Researcher: The target is an archaeal PRC-barrel domain-containing protein: MYKYSIAKQLASKRVITNRGDEVGKVLDILVDELSGTLEYLLVEIDIDSKVTRTLKLDQKNRIVKIPYSAVSAVSDVFIVDEKQIIIDNEELIQ

The starting nanobody is: QVQLVESGGGLVQPGGSLRLSCAASGFTVADFLMTWVRQAPGKGPEWIADIVGEYRYDRDDSTKGRFTISRDNAKNTLYLQMTSLKPEDTALYYCTATEVLVIGQPPGLEYRGPGTQVTVSS

This is the structural model for those sequences.
């Protein structure tokens, strides 16, 4: 017996980091049409969150894609790996 | 080649209505965060509203309830329906198209049209 959820039930779940910091809430989940693989969470960012300040997101970045590969757990909330979503610019260059 | 072309501006009396269009080519509007922005002389840009997927967000309290953003995917066109126009709404109106930021990756492409002038005057 496979565990599954209706995609609509995943909408509006909160997104937090593995350290418990608020990120935002899920608006939708983007899938690859050919493979059926979950690719992104479409997320409305909490503009006042620690994550928003750390990433220096502005008003134009209120809606973002979070790679589904960063999701480490799903329950009442999505838990995302902070190391996969908070990247120093110097580390990106390397 | 990517192009955004706005139209539908002009001179209108206070209390009037206009419908602005932003026709896109070279990309699919449904895949982008589409935004209407206005800029009056001597002022900075004011973000009015945006649309991505099926989600609409009003950004500017002064136009909230009077201006409505929409998109026609078959025509690859973004719209701004403006009602109850005031002299304060006089500005250059333009659309932008932005790839939705993927957290952990660099910002994507952003495009802007040349704009259409809206003048609200007796």
């Amino acid at each position: 017996m496979y565990k599954y959820s209706i995609a609509k039930q995943l909408a509006s779940k909160r997104v937090i980091t593995n350290r418990g910091d608020e990120v935002g809430k899920v608006l939708d989940i983007l899938v690859d049409e050919l493979s059926g693989t979950l690719e992104y969470l479409l997320v409305e960012i909490d503009i006042d969150s620690k994550v928003t300040r750390t990433l220096k997101l502005d008003q134009k970045n209120r809606i973002v894609k979070i790679p589904y590969s960063a999701v480490s757990a799903v329950s009442d909330v999505f838990i995302v790996d902070e190391k996969q979503i908070i990247i120093d610019n110097e580390e990106l260059i390397q | 080649q990517v192009q955004l072309v706005e139209s539908g501006g002009g001179l209108v009396q206070p209390g009037g209505s206009l419908r602005l269009s932003c026709a896109a080519s070279g990309f699919t509007v449904a895949d982008f965060l589409m935004t209407w922005v206005r800029q009056a002389p001597g002022k900075g840009p004011e973000w009015i509203a945006d649309i991505v997927g099926e989600y609409r967000y009003d950004r500017d309290d002064s136009t909230k309830g009077r201006f409505t953003i929409s998109r026609d995917n078959a025509k690859n066109t973004l719209y701004l329906q403006m009602t109850s126009l005031k002299p304060e709404d006089t500005a250059l109106y333009y659309c932008t198209a932005t790839e939705v930021l993927v957290i952990g990756q660099p910002p994507g492409l952003e495009y802007r049209g040349p704009g259409t002038q809206v003048t609200v005057s007796s």

Modeller: All structures and binding effects discussed here are computed rather than measured.

Researcher: Numbering each chain sequentially, what does Y55M do in the binder's CDR2?

Modeller: Y55 hydrogen-bonds to the backbone of target L27 and rests against L27, D28 and L42. The mutant underperforms the starting design in silico. It has no reliable modelled pose, but a flexible methionine may be a poor substitute for a hydrogen-bonding ring.

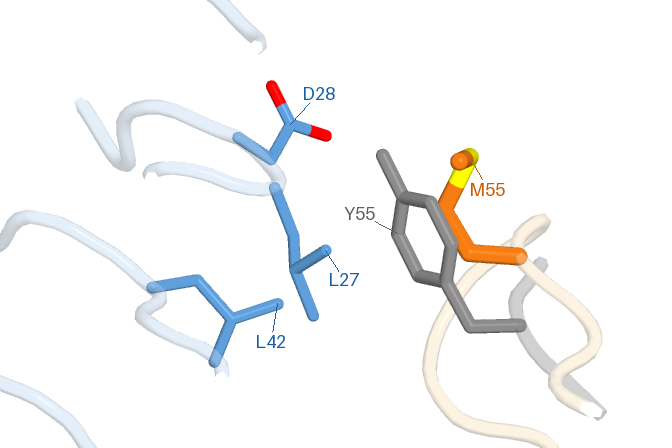
Y55M, with the old side chain gray, the new one orange, and target L27, D28 and L42 blue. Dashes in these pictures mark polar contacts in a single prediction; a bond that most other predictions lack is treated as absent in the text.

Researcher: What about L101F, in CDR3?

Modeller: L101 touches target N61 and V64 and makes a backbone hydrogen bond with K65. Predicted affinity is about the same, so leucine stays. Phenylalanine trades N61 for target L57 while keeping V64 and the backbone bond, which may be what matters here.

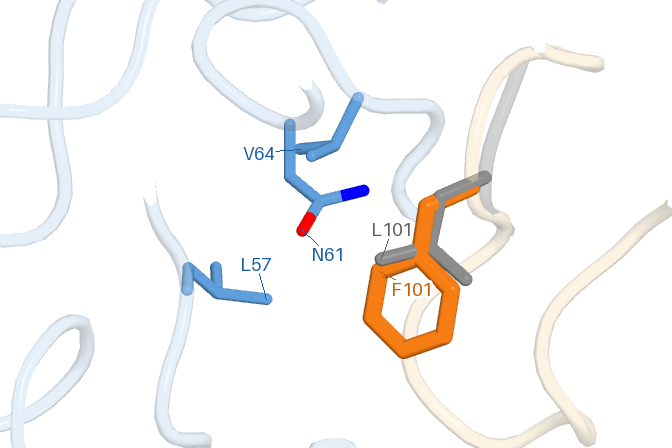
L101F beside target L57, N61 and V64.

Researcher: And Y57L+V102Y?

Modeller: Y57, in CDR2, lies against target I63, while V102, in CDR3, meets target Y40, K65 and P67. The pair brings no clear predicted change and is set aside. L57 adds target L27 and Y102 adds target I66, but binder Y55 and L101 lose some packing, so the effects may cancel.

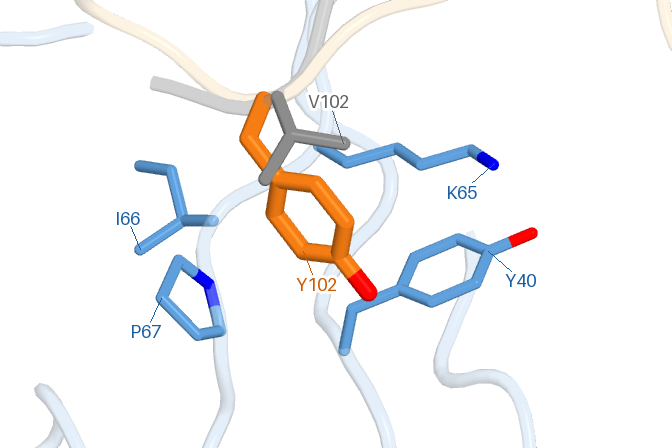
V102Y with target Y40, K65, I66 and P67.

Researcher: How does D50Y+T98R fare?

Modeller: Neither D50 in CDR2 nor T98 in CDR3 touches the target consistently. This mutant gives a predicted gain and becomes the best design so far. Y50 reaches target I63, while R98 only grazes target N61. The longer side chains may extend the interface, though this comparison cannot separate their contributions.

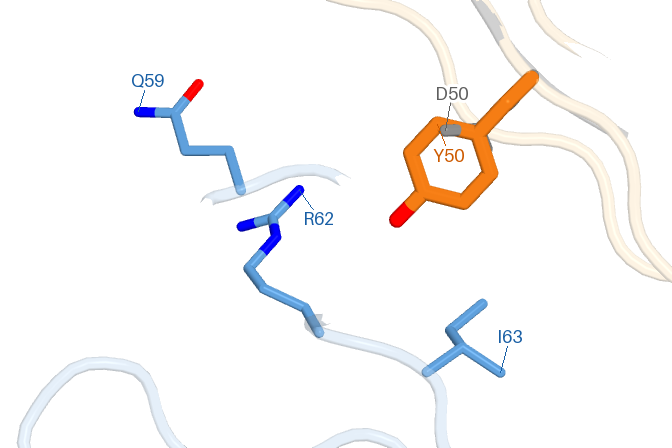
D50Y near target Q59, R62 and I63.

Researcher: What happens with Y55R on that background?

Modeller: The tyrosine still sits against target L27, D28 and L42. Predicted affinity decreases. Arginine keeps the packing and backbone bond with L27 but leaves the other two, and binder E110 loses its salt bridge to target K60. Even beside acidic D28, a positive charge apparently cannot replace the ring.

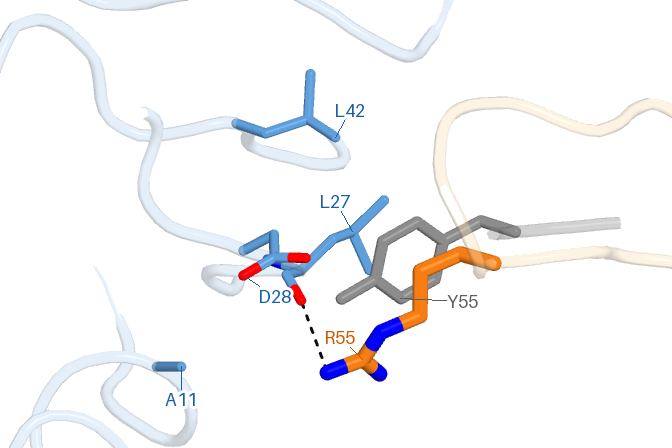
Y55R among target A11, L27, D28 and L42.

Researcher: And Y57I?

Modeller: Y57 leans on target I63. The mutant outperforms the best design so far in silico and takes its place. Isoleucine keeps I63 and adds target E44, while binder L33 also reaches I63 and Y50 meets target R62. A compact, branched side chain probably lets the surfaces settle together.

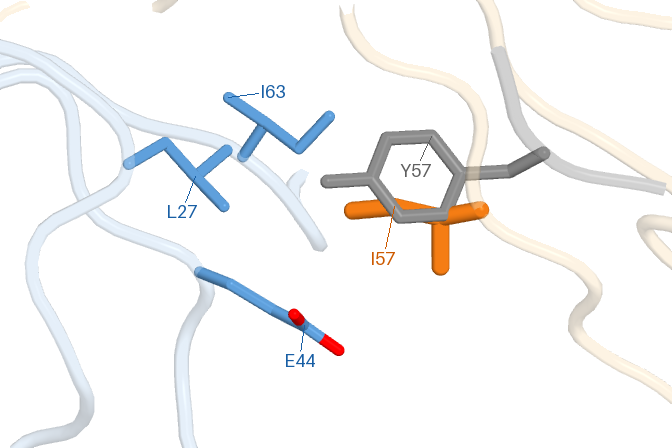
Y57I with target L27, E44 and I63.

Researcher: What does V102Y do as a single mutation?

Modeller: Valine nestles against target Y40, K65 and P67. The result is a predicted loss. Tyrosine exchanges Y40 for target I66, and binder L101 again loses target N61 and V64. The bulky ring may be displacing its neighbour.

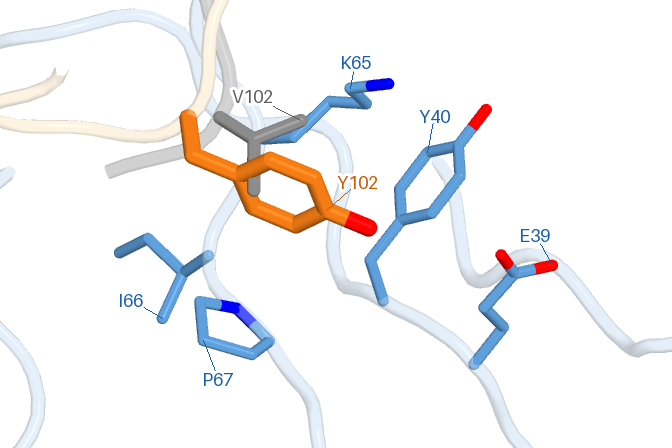
V102Y beside target E39, Y40, K65, I66 and P67.

Researcher: How about L33R+R59L?

Modeller: L33, in CDR1, contacts target I63, and R59, in CDR2, just brushes target Q59 and R62. Predicted affinity holds level, and neither mutation is kept. R33 hydrogen-bonds to target N61 and the K60 backbone, and L59 rests on Q59. The new bonds may merely offset the lost I63 packing.

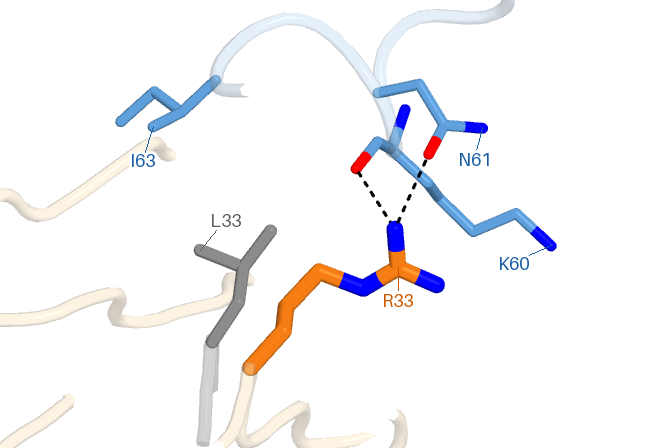
L33R with target K60, N61 and I63.

Researcher: What about I103A, in CDR3?

Modeller: I103 fits against target V64 and I85, and its backbone bonds to that of K65. Predicted affinity decreases sharply. Alanine retains that bond and touches target I66 and I85, but loses V64. Backbone pairing seems insufficient without a larger side chain to fill this hydrophobic patch.

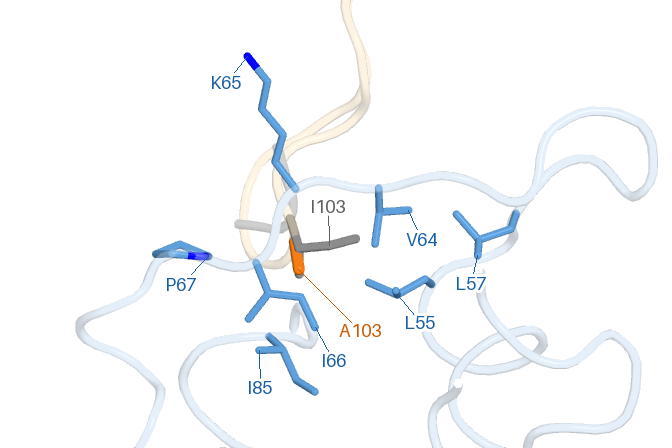
I103A among target L55, V64, K65, I66 and I85.

Researcher: And V102T+G104Y, in the same loop?

Modeller: V102 contacts target Y40, K65 and P67, while G104 skims target I87 and L92. There is a large predicted loss, with no dependable pose to explain it. Threonine adds polarity, and tyrosine adds bulk while removing glycine's flexibility, so either could be responsible.

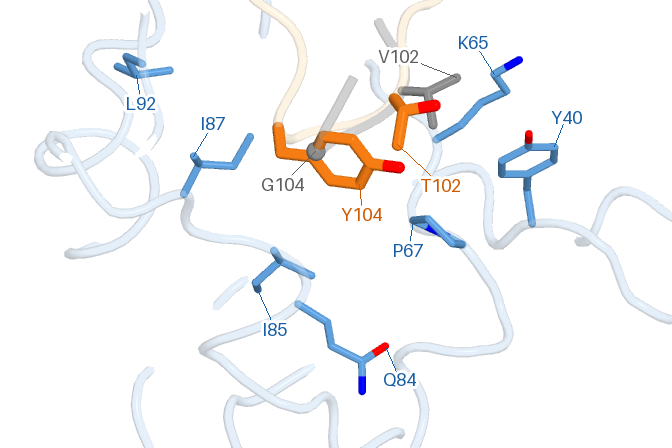
V102T+G104Y near target Y40, K65, P67, I87 and L92.

Researcher: What if Y50D restores the aspartate?

Modeller: Y50 now lies against target Q59 and R62 and hydrogen-bonds to the Q59 backbone. The reversion performs about equally in silico, so tyrosine stays. Aspartate hardly reaches R62, but binder R59 takes over the backbone bond and R62 packing, perhaps compensating. This hints that T98R mattered more in the earlier pair.

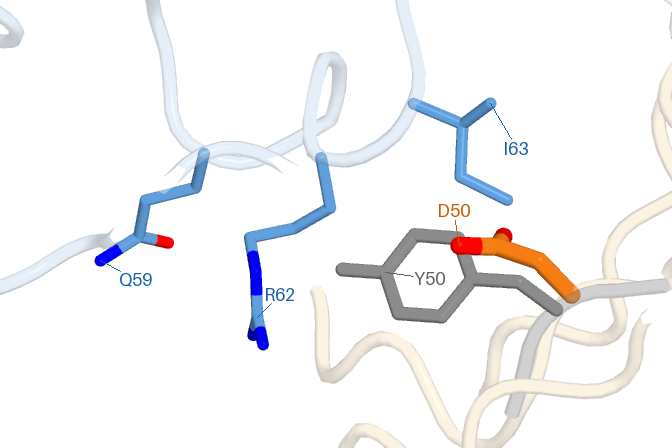
Y50D beside target Q59, R62 and I63.

Researcher: How does Y55H+L101Q compare?

Modeller: Y55 touches target L27, D28 and L42, hydrogen-bonding to D28 and the L27 backbone. L101 meets target N61 and V64 and pairs with the K65 backbone. Together the mutations underperform in silico. Histidine keeps both bonds but leaves L42, while glutamine holds only the backbone bond. Either loss of packing could contribute.

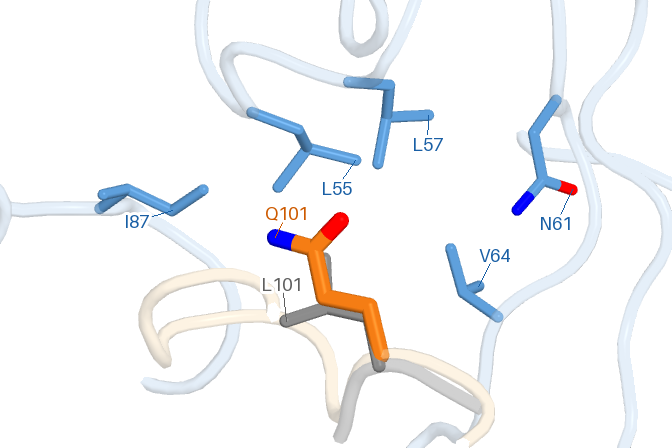
L101Q among target L55, L57, N61, V64 and I87.

Researcher: And Y55H alone?

Modeller: It replaces the same tyrosine against target L27, D28 and L42. Predicted affinity increases, making this the best design so far. Histidine preserves the packing and hydrogen bonds at L27 and D28, so L42 looks dispensable, and the smaller polar ring may fit more comfortably. That points to L101Q as the liability in the pair, probably through lost hydrophobic contact.

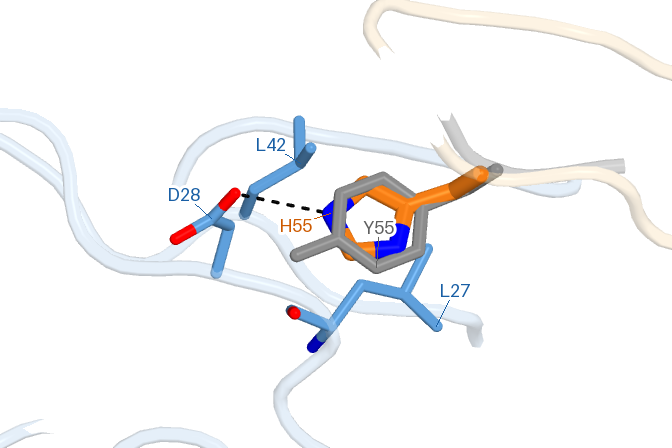
Y55H with target L27, D28 and L42.

Researcher: What does R98H do?

Modeller: R98 lies along target K60 despite their like charges, hydrogen-bonding to its backbone and to target N61. The mutant underperforms by a wide margin in silico. Its pose is uncertain, but histidine may be too short to make those bonds.

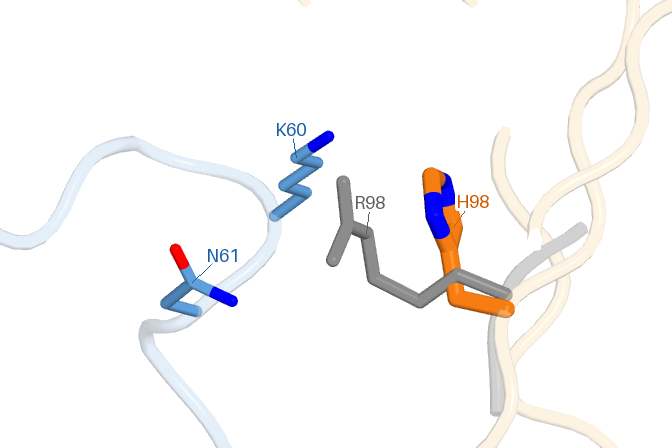
R98H beside target K60 and N61.

Researcher: And V100P, also in CDR3?

Modeller: V100 rests on target V64 and K65. The predicted loss is large. Proline keeps both and adds target L42, so its own contacts don't explain the result. Its rigid backbone may shift the binder, since binder Y50, V52 and I57 all lose some packing.

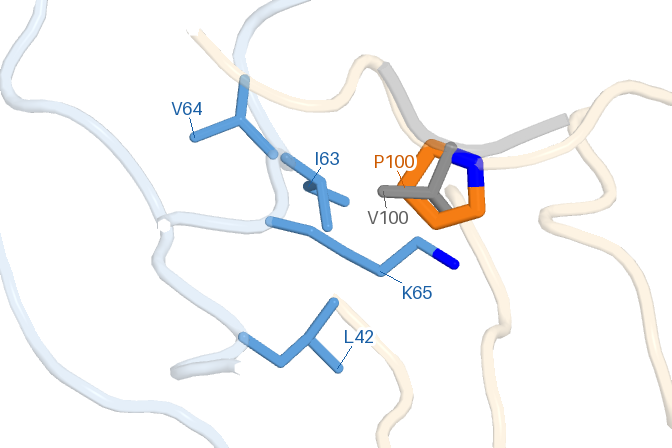
V100P with target L42, I63, V64 and K65.

Researcher: What about R59K?

Modeller: R59 now forms a salt bridge with target E44 and touches R62, close to the positive charges of target K25 and R62. Predicted affinity is essentially unchanged, and arginine stays. Lysine makes no lasting contact, suggesting that arginine's attractions and repulsions roughly balance.

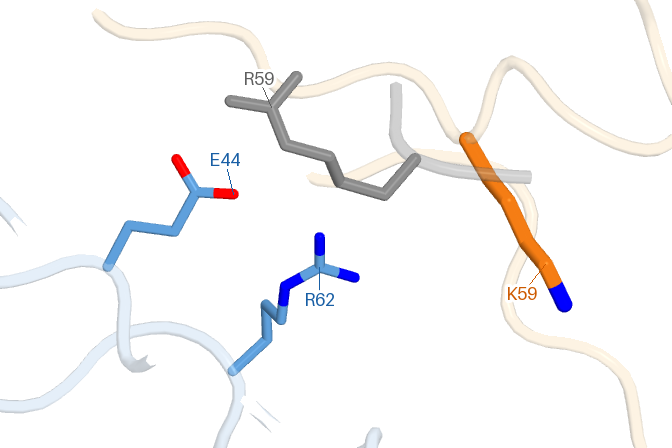
R59K near target E44 and R62.

Researcher: How does Y50G+R59Y fare?

Modeller: Y50 hydrogen-bonds to target Q59 and lies against Q59 and R62, while R59 engages target E44 and R62. Predicted affinity decreases steeply, and no trustworthy pose emerges. Changing both may leave neither able to cover for the other, though their separate effects are unknown.

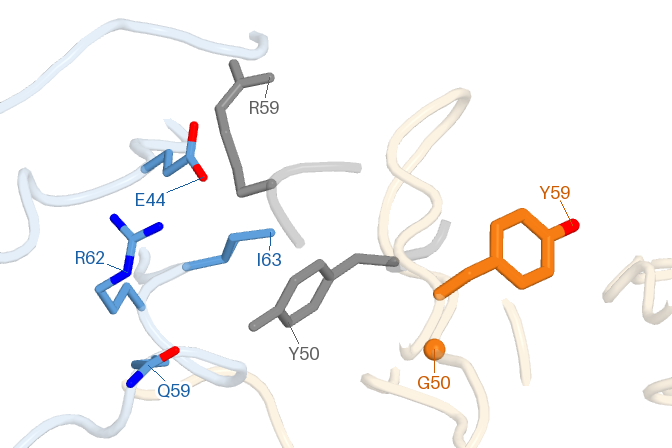
Y50G+R59Y with target E44, Q59, R62 and I63.

Researcher: And Y50R?

Modeller: It replaces that same tyrosine at target Q59 and R62, and brings a large predicted loss. Arginine moves to target K60 and bonds to its backbone, while binder L33, W47 and I57 lose contacts. Since aspartate is tolerated, the likelier problem is a long, positive side chain near target K60 and R62, rather than the missing ring.

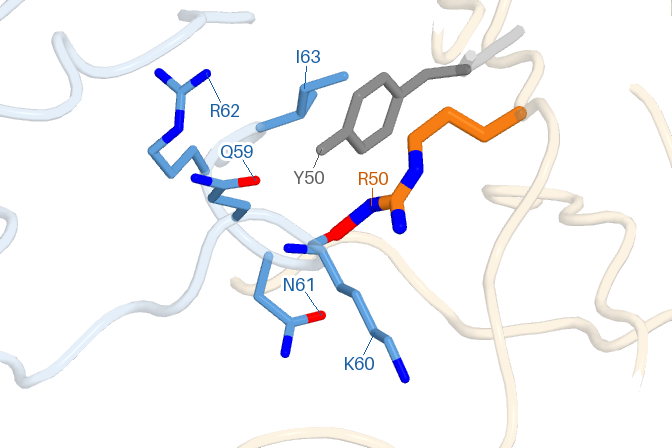
Y50R among target Q59, K60, N61, R62 and I63.

Researcher: Which design ranks highest overall?

Modeller: The one carrying D50Y+Y55H+Y57I+T98R. It far outperforms the starting design in silico, and its interface is predicted with moderate confidence. Its sequence is: QVQLVESGGGLVQPGGSLRLSCAASGFTVADFLMTWVRQAPGKGPEWIAYIVGEHRIDRDDSTKGRFTISRDNAKNTLYLQMTSLKPEDTALYYCTAREVLVIGQPPGLEYRGPGTQVTVSS

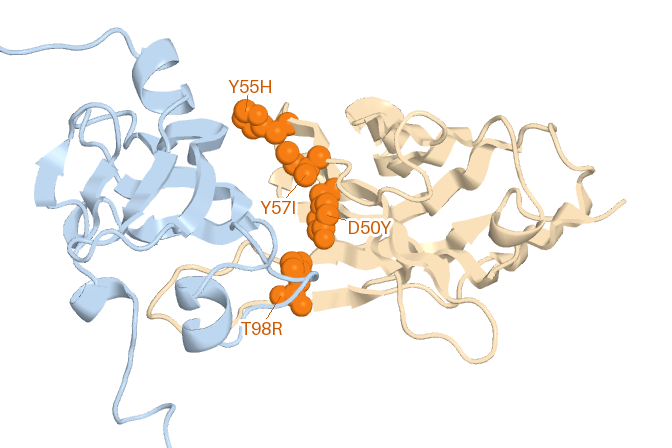
The whole complex, with the target pale blue, the binder pale orange and the side chains of D50Y+Y55H+Y57I+T98R as orange spheres.

Researcher: What does this target want from a binder?

Modeller: The predictions favor a hydrophobic CDR3 stretch, V100 to I103, lying along the target strand from V64 to P67, with binder positions 101 and 103 bonded to the K65 backbone. That means valine at 100 and 102, leucine or phenylalanine at 101, and isoleucine's bulk at 103. Nearby, they favor arginine at 98, which can reach target N61 and the K60 backbone.

In CDR2, they favor a hydrogen-bonding ring at 55 against target L27 and D28, with histidine ahead of tyrosine, and a compact isoleucine at 57 against target I63. There is more latitude at 50, which accepts tyrosine or aspartate, and at 59, which accepts arginine or lysine.

They argue against arginine at 50, methionine or arginine at 55, histidine at 98, proline at 100, tyrosine at 102, alanine at 103 and probably glutamine at 101. V102T+G104Y and Y50G+R59Y are disfavored as pairs.